Mutational analysis of a minibinder against a Methanocella flavodoxin domain

The target is a flavodoxin domain-containing protein from Methanocella, and the sequence used may be just one domain of it.

Target sequence: MKTIIVCVSESHGNTMKVAKAMAEVLDAPVVSPEEFDAGKAGEYDLIGLGSGIYKGKHHKSILELAEKLPEPDEEQDKSVFIFSTAGKGDINQHRHLNLIISKKGYRNAGEFICKGWDTAGLFKYIGGINKGLPNRAMIEQARDFAKTLRA

The starting design is a 92-residue minibinder: QELEDMDAFELGALLDDSIIVYYNPDTGSYVVRVARSDSLYPISRVIAEDMVEEGYDVEAYEDGDYLYIDVFEENTADSLMLVLVKLRQRQQ

Folding the sequences together gives this model.
């Protein structure tokens, strides 16, 4: 299984910490959307897409990258997994990205949500939430999630 | 249960009746209503104006007694209510 992880991580590096932990398990490179050539998506069996959550959605550049993905070959099992970090973790925040990848014809291999130190958006009015997160236990949960993707 | 895990309605239950949240099925929005008499009214106006300017899927308006923030994304409503609850706690 050839895997690549596309990640946007701003502010506190929360999502990059998660992405790197999963990348180690999956033996996968981690790249930004700007570094990823969507035309070469067919080289991978599994593509990870992850970012922080902004206004209830993944980062704009992740959504735009997903829109550029080619439709997979119907005879090959091509999969995407989705991950995020947020001040509040809610699976519904993945809905918009899920819709894009589903319309493209990718199988959803799984989703991972993690709380992280968030000082942006609405949480700026209270000085942020979740300082110190993701913690070591949460990073280990990310590794455990990635192990389920190898099976 | 931690506050960060609560939805908007669970969070609203932690506030006085001067701040409420309800779902309006006619508009498909979560309505956060803040009484002008509430000490959080001034900051709530600032937050609402910033949400509109920053492109959140919200509409904000006032009458003589209340500020209304119509929130069309459930996750945004949850986050707004979390912020309001935490601001209330800091007043105590």
């Amino acid at each position: 299984m050839k895997t690549i992880i596309v990640c946007v991580s701003e502010s506190h590096g929360n999502t990059m910490k998660v992405a790197k932990a999963m990348a180690e398990v999956l033996d996968a490179p981690v790249v930004s959307p700007e570094e990823f050539d969507a035309g070469k998506a067919g080289e991978y069996d599994l593509i990870g897409l992850g970012s922080g959550i902004y206004k209830g959605k993944h980062h704009k550049s992740i959504l735009e990258l997903a829109e550029k993905l080619p439709e997979p070959d119907e005879e090959q099992d091509k999969s995407v997994f989705i991950f995020s970090t947020a001040g509040k973790g809610d699976i519904n925040q993945h809905r918009h990205l899920n819709l894009i990848i589903s319309k493209k014809g990718y199988r959803n291999a799984g989703e991972f949500i993690c709380k992280g130190w968030d000082t942006a958006g609405l949480f700026k009015y209270i000085g942020g939430i979740n300082k110190g997160l993701p913690n070591r236990a949460m990073i280990e949960q990310a590794r455990d999630f990635a192990k389920t993707l190898r099976a | 249960q931690e506050l960060e895990d609560m939805d908007a309605f669970e969070l609203g239950a932690l506030l006085d009746d001067s701040i409420i949240v309800y779902y309006n099925p006619d508009t498909g929005s979560y309505v956060v209503r803040v009484a002008r008499s509430d000490s959080l009214y001034p900051i709530s106006r600032v937050i609402a104006e910033d949400m509109v300017e920053e492109g959140y899927d919200v509409e904000a308006y006032e009458d003589g007694d209340y500020l209304y923030i119509d929130v069309f994304e459930e996750n945004t409503a949850d986050s707004l209510m979390l912020v309001l609850v935490k601001l209330r706690q800091r007043q105590q």

The site combines a hydrophobic helical stretch of the target (L122, F123, Y125 and I126) with polar residues including K55, K88, D90, Q93, K115 and K124. The binder meets it through its second and third helices and nearby loops. All structures and outcomes described here are computed, and none has been measured in the laboratory. Each step mutates the working design, meaning the best so far, and is compared with it.

Step 1 makes E73→G in a binder loop that grazes target R95 and H96, and L82→V in helix 3, where the leucine rests against target K88. The variant scores far below the starting design and has no reliable pose. Glycine may loosen the loop and valine is less suited to a helix, but their effects cannot be separated.

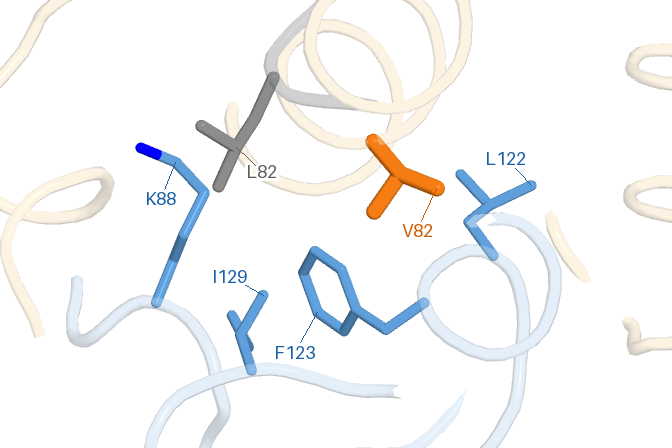
L82→V overlaid on the earlier pose near target K88, L122, F123 and I129, with the old side chain gray, the new one orange and target residues blue. Here and below, any dashes link polar atoms that lie close in one sampled model; the description keeps to bonds found in a majority of the models.

Step 2 combines D50→Y in helix 2 with R90→L in helix 3. The aspartate hydrogen-bonds to and lies against target Y125, and the arginine does the same with target I126, bonding to its backbone. The predicted effect is strongly negative. No dependable pose emerges, possibly because two charged anchors are replaced at once.

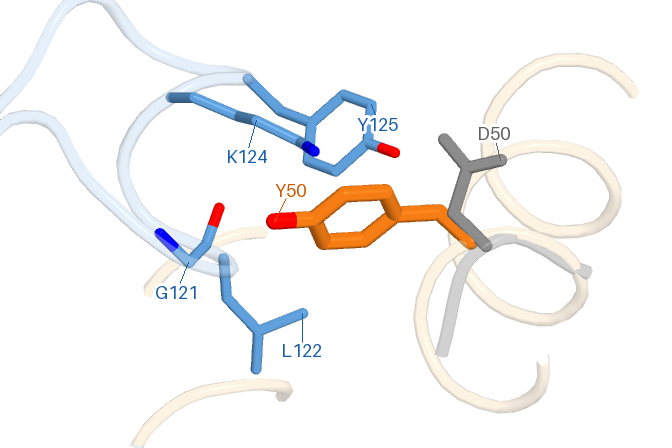
D50→Y overlaid on the earlier pose, with target G121, L122, K124 and Y125.

Step 3 changes two binder loop residues, M6→Q and Y56→W. The methionine makes a backbone hydrogen bond with target K88, and the tyrosine leans on target K55 and L122. This pair outperforms the start in silico and becomes the working design. Q6 retains the backbone bond, while W56 keeps the tyrosine's contacts and also reaches target G121. The broader ring plausibly covers more surface, although neither mutation is tested alone.

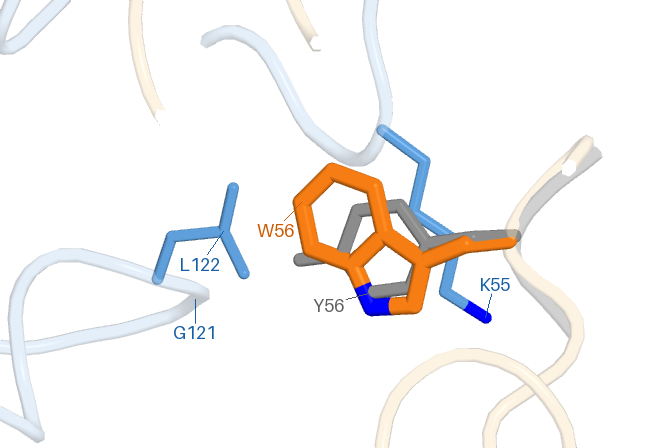
Y56→W beside target K55, G121 and L122.

Step 4 pairs D50→E, at the contact with target Y125, with N75→F in helix 3, where the asparagine now hydrogen-bonds to and touches target Q93. The result scores below the working design. E50 preserves the interactions with Y125, whereas F75 lies against target K88, D90 and Q93 without the hydrogen bond. A nonpolar ring may be a poor match for these polar neighbors.

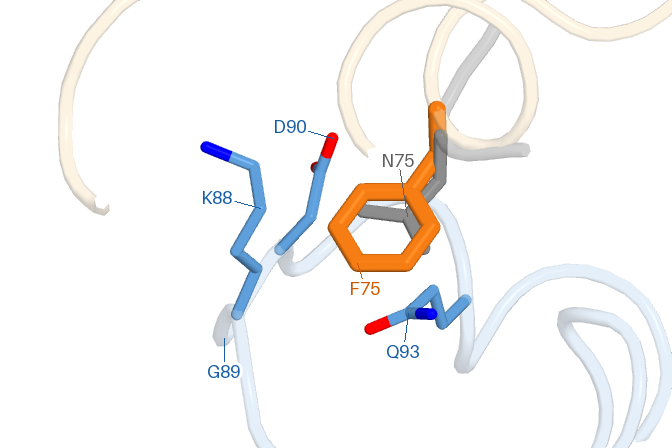
N75→F among target K88, G89, D90 and Q93.

Step 5 introduces M51→F in helix 2, where the methionine sits against target L122. The variant underperforms in silico. F51 still meets L122 and binder E4 gains contact with target I129, but W56 loses both G121 and L122. The rigid ring appears to compete with the tryptophan for space.

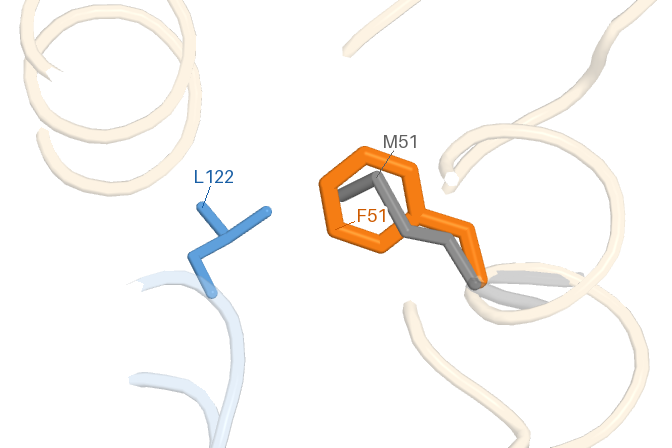
M51→F next to target L122.

Step 6 makes E74→Q in helix 3, at a residue that only brushes target N92. The predicted effect is neutral, and the mutation is not kept. Q74 hydrogen-bonds to N92, binder E73 to target H96, and binder N75 to the backbone of target G56, against which it also settles. These added contacts do not translate into a better outcome.

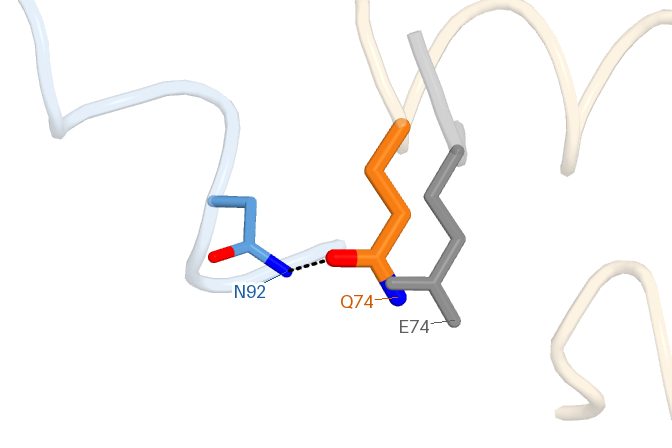
E74→Q next to target N92.

Step 7 alters helix 2 with D50→R and E54→Y. D50 is the partner of target Y125, while E54 forms a salt bridge with target K124 and a backbone hydrogen bond with target K55. The variant falls far below the working design, and its placement is uncertain. Removing two acids and adding a positive charge near these lysines is a likely cause.

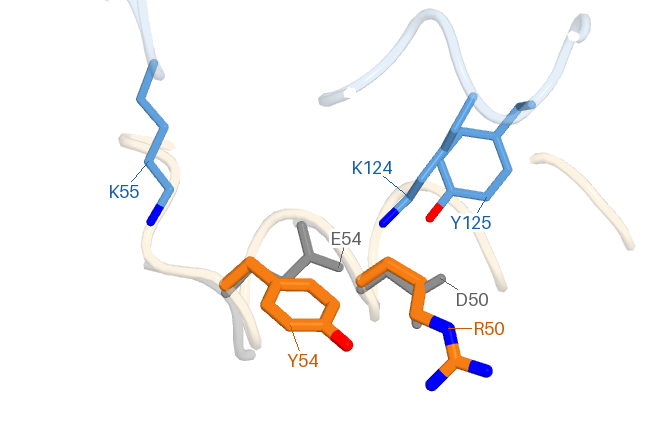
E54→Y and D50→R overlaid on the earlier pose, with target K55, K124 and Y125.

Step 8 tests N75→F alone, replacing the asparagine that bonds to target Q93. The predicted effect is negative. This time the ring lies against target G56 and R95, again with no hydrogen bond. This supports a preference for a polar side chain here and suggests that F75 could account for the loss in step 4 without any harm from E50.

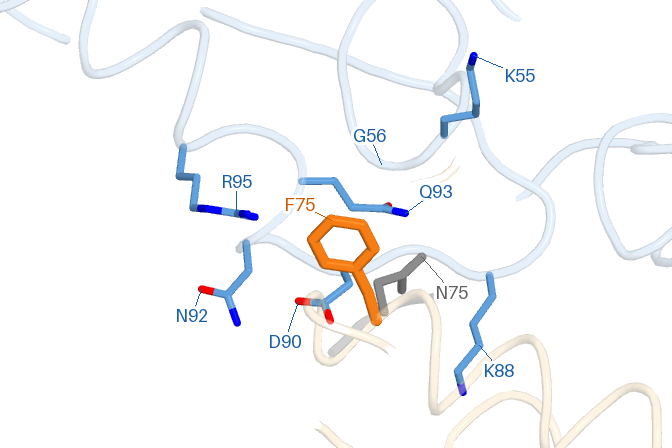
N75→F with target G56, D90, Q93 and R95 among its surroundings.

Step 9 combines E73→R with N75→H. In the working design, E73 forms a salt bridge with target R95, and N75 bonds to target Q93. The pair underperforms by a wide margin in silico and yields no trustworthy pose. Arginine facing R95 would turn attraction into repulsion, though the bulkier histidine may also contribute.

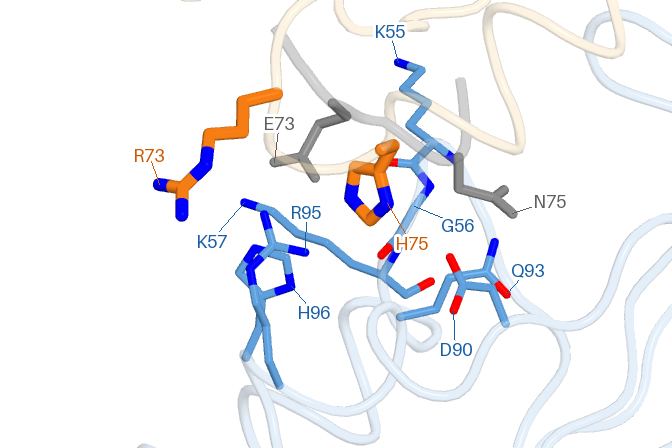
N75→H and E73→R overlaid on the earlier pose, near target G56, Q93, R95 and H96.

Step 10 makes I47→L in helix 2, against target Y125, and E74→D, at the glancing contact with target N92. Although both are conservative, the predicted effect is strongly negative. L47 still touches Y125, and D74 hydrogen-bonds to N92 but comes close to target D90. Repulsion between the two acids may contribute, and an effect of the leucine's different shape cannot be excluded.

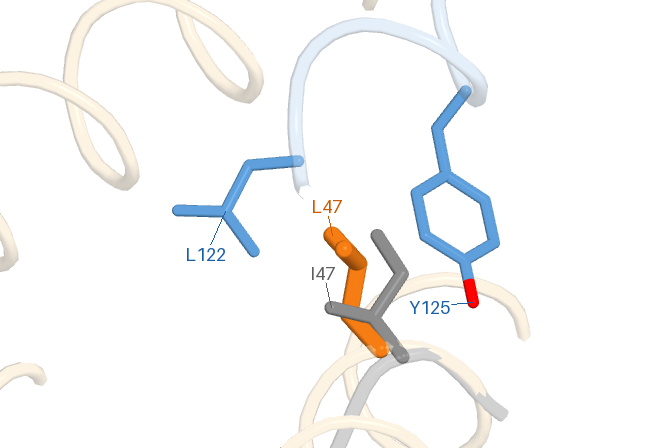
I47→L beside target L122 and Y125.

Step 11 revisits E74→Q near target N92 and adds S79→E in helix 3, where the serine touches target F123. The variant scores above the working design and replaces it. E79 lies against both F123 and target K88, while Q74 only skims N92. Binder E73 engages target H96 and N75 bonds to the target G56 backbone, although binder V83 loses target I126. Since Q74 alone was neutral, the gain probably depends on E79, whose longer side chain brings a negative charge toward the lysine.

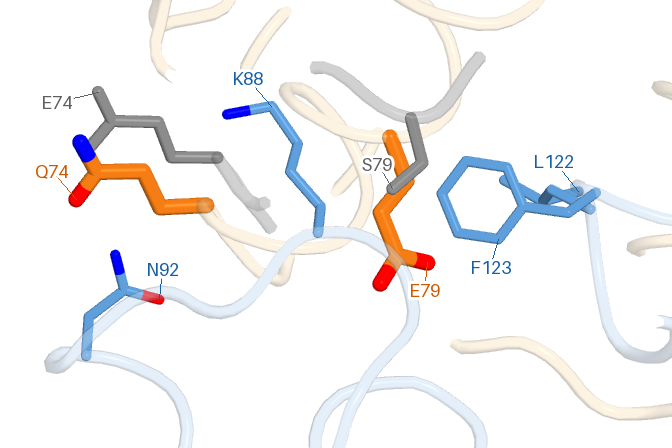
S79→E and E74→Q with target K88, N92, L122 and F123.

Step 12 makes E73→Y, replacing a glutamate that now pairs with target R95 and both touches and hydrogen-bonds to target H96. It underperforms the new working design in silico. Y73 keeps the H96 interactions and forms similar ones with target K57, but the salt bridge disappears and binder N75 parts from target G56. The new contacts apparently do not make up for those lost.

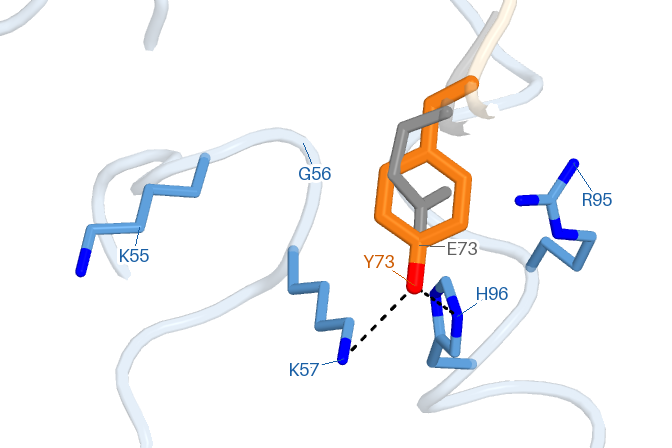
Y73, from E73→Y, near target G56, K57, R95 and H96.

Step 13 pairs E73→D, facing target R95 and H96, with L82→I, whose leucine now rests on target K88 and F123. The predicted effect is negative. I82 keeps both contacts, and binder E4 and V83 pick up target K115 and I126, respectively. D73 retains the salt bridge but no longer reaches H96, and N75 again loses G56. Glutamate's length may therefore matter as well as its charge, though isoleucine could share responsibility.

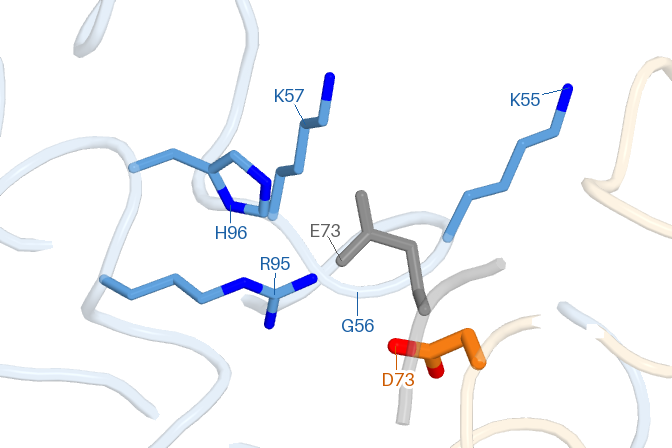
E73→D near target G56, K57, R95 and H96.

Step 14 introduces D78→S in helix 3, where the aspartate touches target K88 and sits near target D90. The variant outperforms the working design in silico and is carried forward. S78 stays against K88 and hydrogen-bonds to D90. The likely explanation is that a small neutral hydroxyl replaces a repulsion between acids with a favorable polar contact.

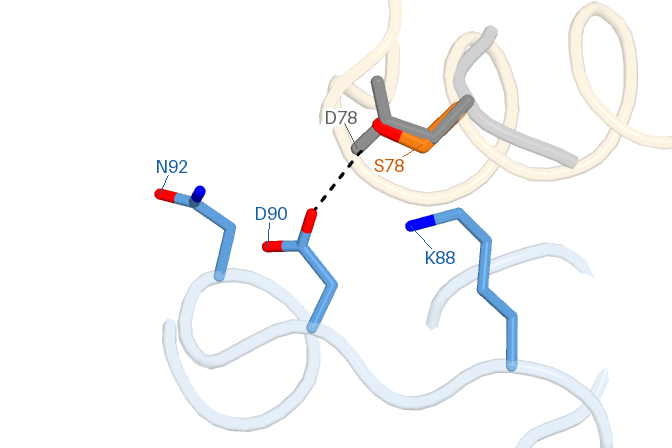
D78→S with target K88, D90 and N92.

Step 15 makes E79→F at the position lying against target K88 and F123. It scores far below the working design, with no credible pose. Serine and glutamate are both accommodated here, so the ring may be too bulky, and it also removes the negative charge near K88.

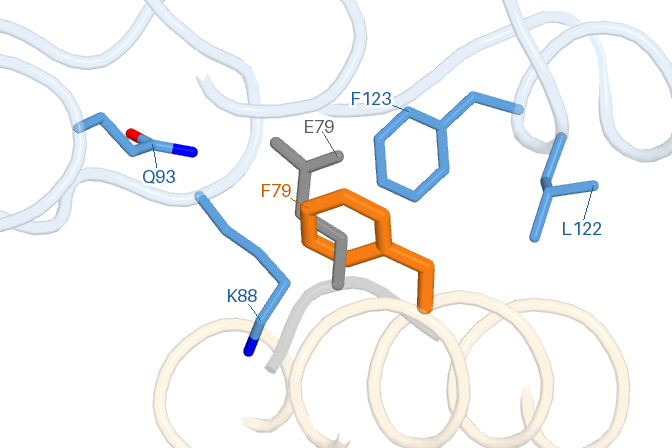
E79→F overlaid on the earlier pose, with target K88, Q93, L122 and F123.

Step 16 makes R90→M in the binder, replacing the arginine that lies along target I126 and bonds to its backbone. The variant scores level with the working design and is not adopted. M90 keeps the side-chain contact without the hydrogen bond. That bond thus seems dispensable, which casts some suspicion on Y50 in step 2, although leucine at position 90 is never tested alone.

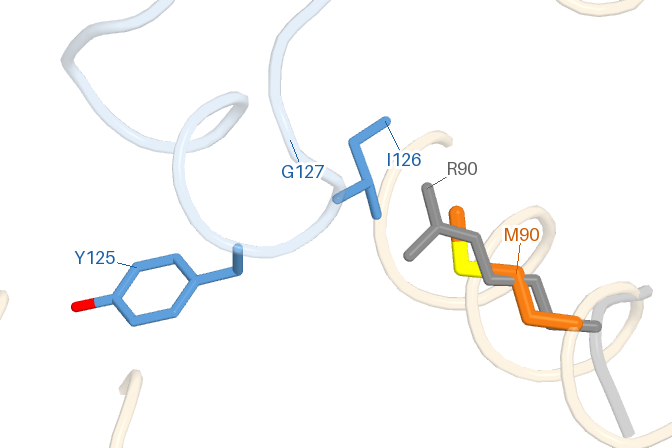
R90→M beside target Y125, I126 and G127.

Step 17 combines L3→I, at a binder loop residue that grazes target K88, with M51→F, against target L122. The predicted outcome is essentially unchanged, and the working design stands. I3 makes no persistent target contact. F51 stays on L122, which W56 again loses but binder L80 now touches. This might offset the loss, but the difference from step 5 cannot be assigned to L3→I or to the mutations adopted since.

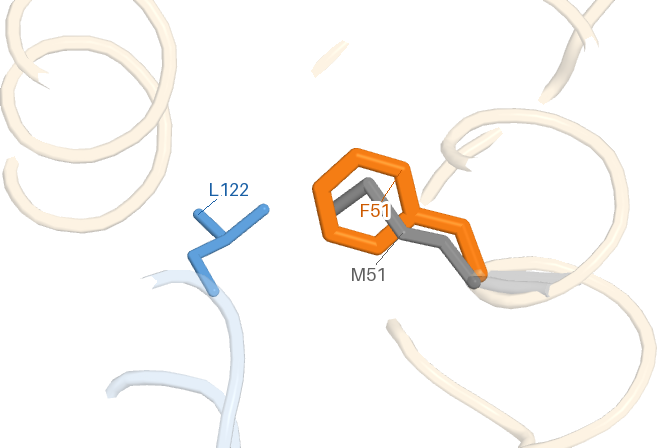
M51→F shown with target L122.

Step 18 joins M51→F, at the same L122 contact, with G55→E, in a binder loop that just reaches target K55. The predicted effect is strongly negative, and the complex has no well-defined pose. Because F51 had milder outcomes elsewhere, the loop may depend on glycine's backbone freedom, though E55 is not isolated.

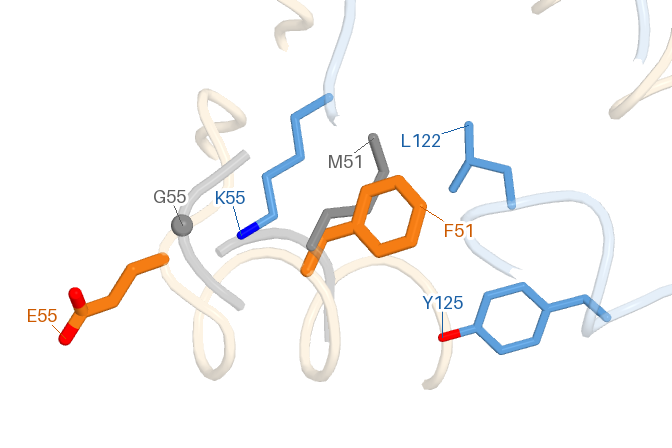
M51→F and G55→E overlaid on the earlier pose, with target K55, L122 and Y125.

The best design overall comes from step 14 and carries M6→Q, Y56→W, E74→Q, D78→S and S79→E. It scores far above the start, and its interface is predicted with confidence.

Final sequence: QELEDQDAFELGALLDDSIIVYYNPDTGSYVVRVARSDSLYPISRVIAEDMVEEGWDVEAYEDGDYLYIDVFEQNTASELMLVLVKLRQRQQ

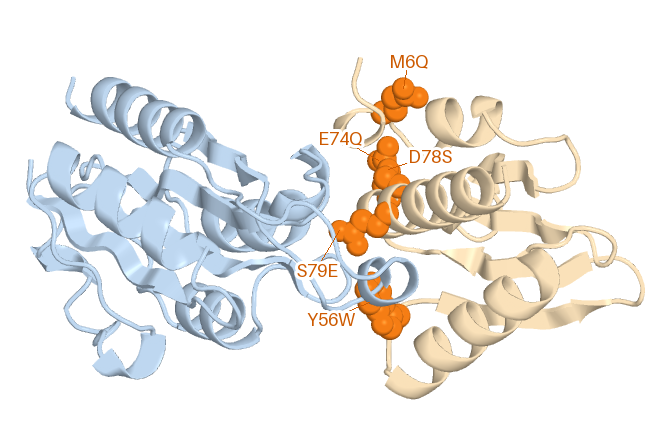
The whole final complex, with the target pale blue, the binder pale orange and side chains that differ from the start as orange spheres.

The predictions favor a binder that covers target L122, F123, Y125 and I126 with aliphatic side chains, here I47, M51, L82, V83 and L87, with W56 spanning target K55, G121 and L122. Around this patch they favor acids facing the target's positive residues: D5 at K115, E54 at K124, E79 at K88, and E73 by H96 and R95. Binder D50 supplies a hydrogen bond to target Y125, and the backbone at binder positions 4 and 6 bonds to target K88. Near target D90, N92 and Q93, the preferred binder residues are neutral and polar, notably S78 and N75, with Q74 compatible. Binder position 90 accepts either arginine or methionine against target I126.

The predictions disfavor an acid close to target D90, phenylalanine at binder positions 75 and 79, and replacement of E73. Phenylalanine at 51 never brings a gain. On the weaker evidence of paired mutations, they also favor keeping binder I47, D50, E54, G55 and L82 as they are.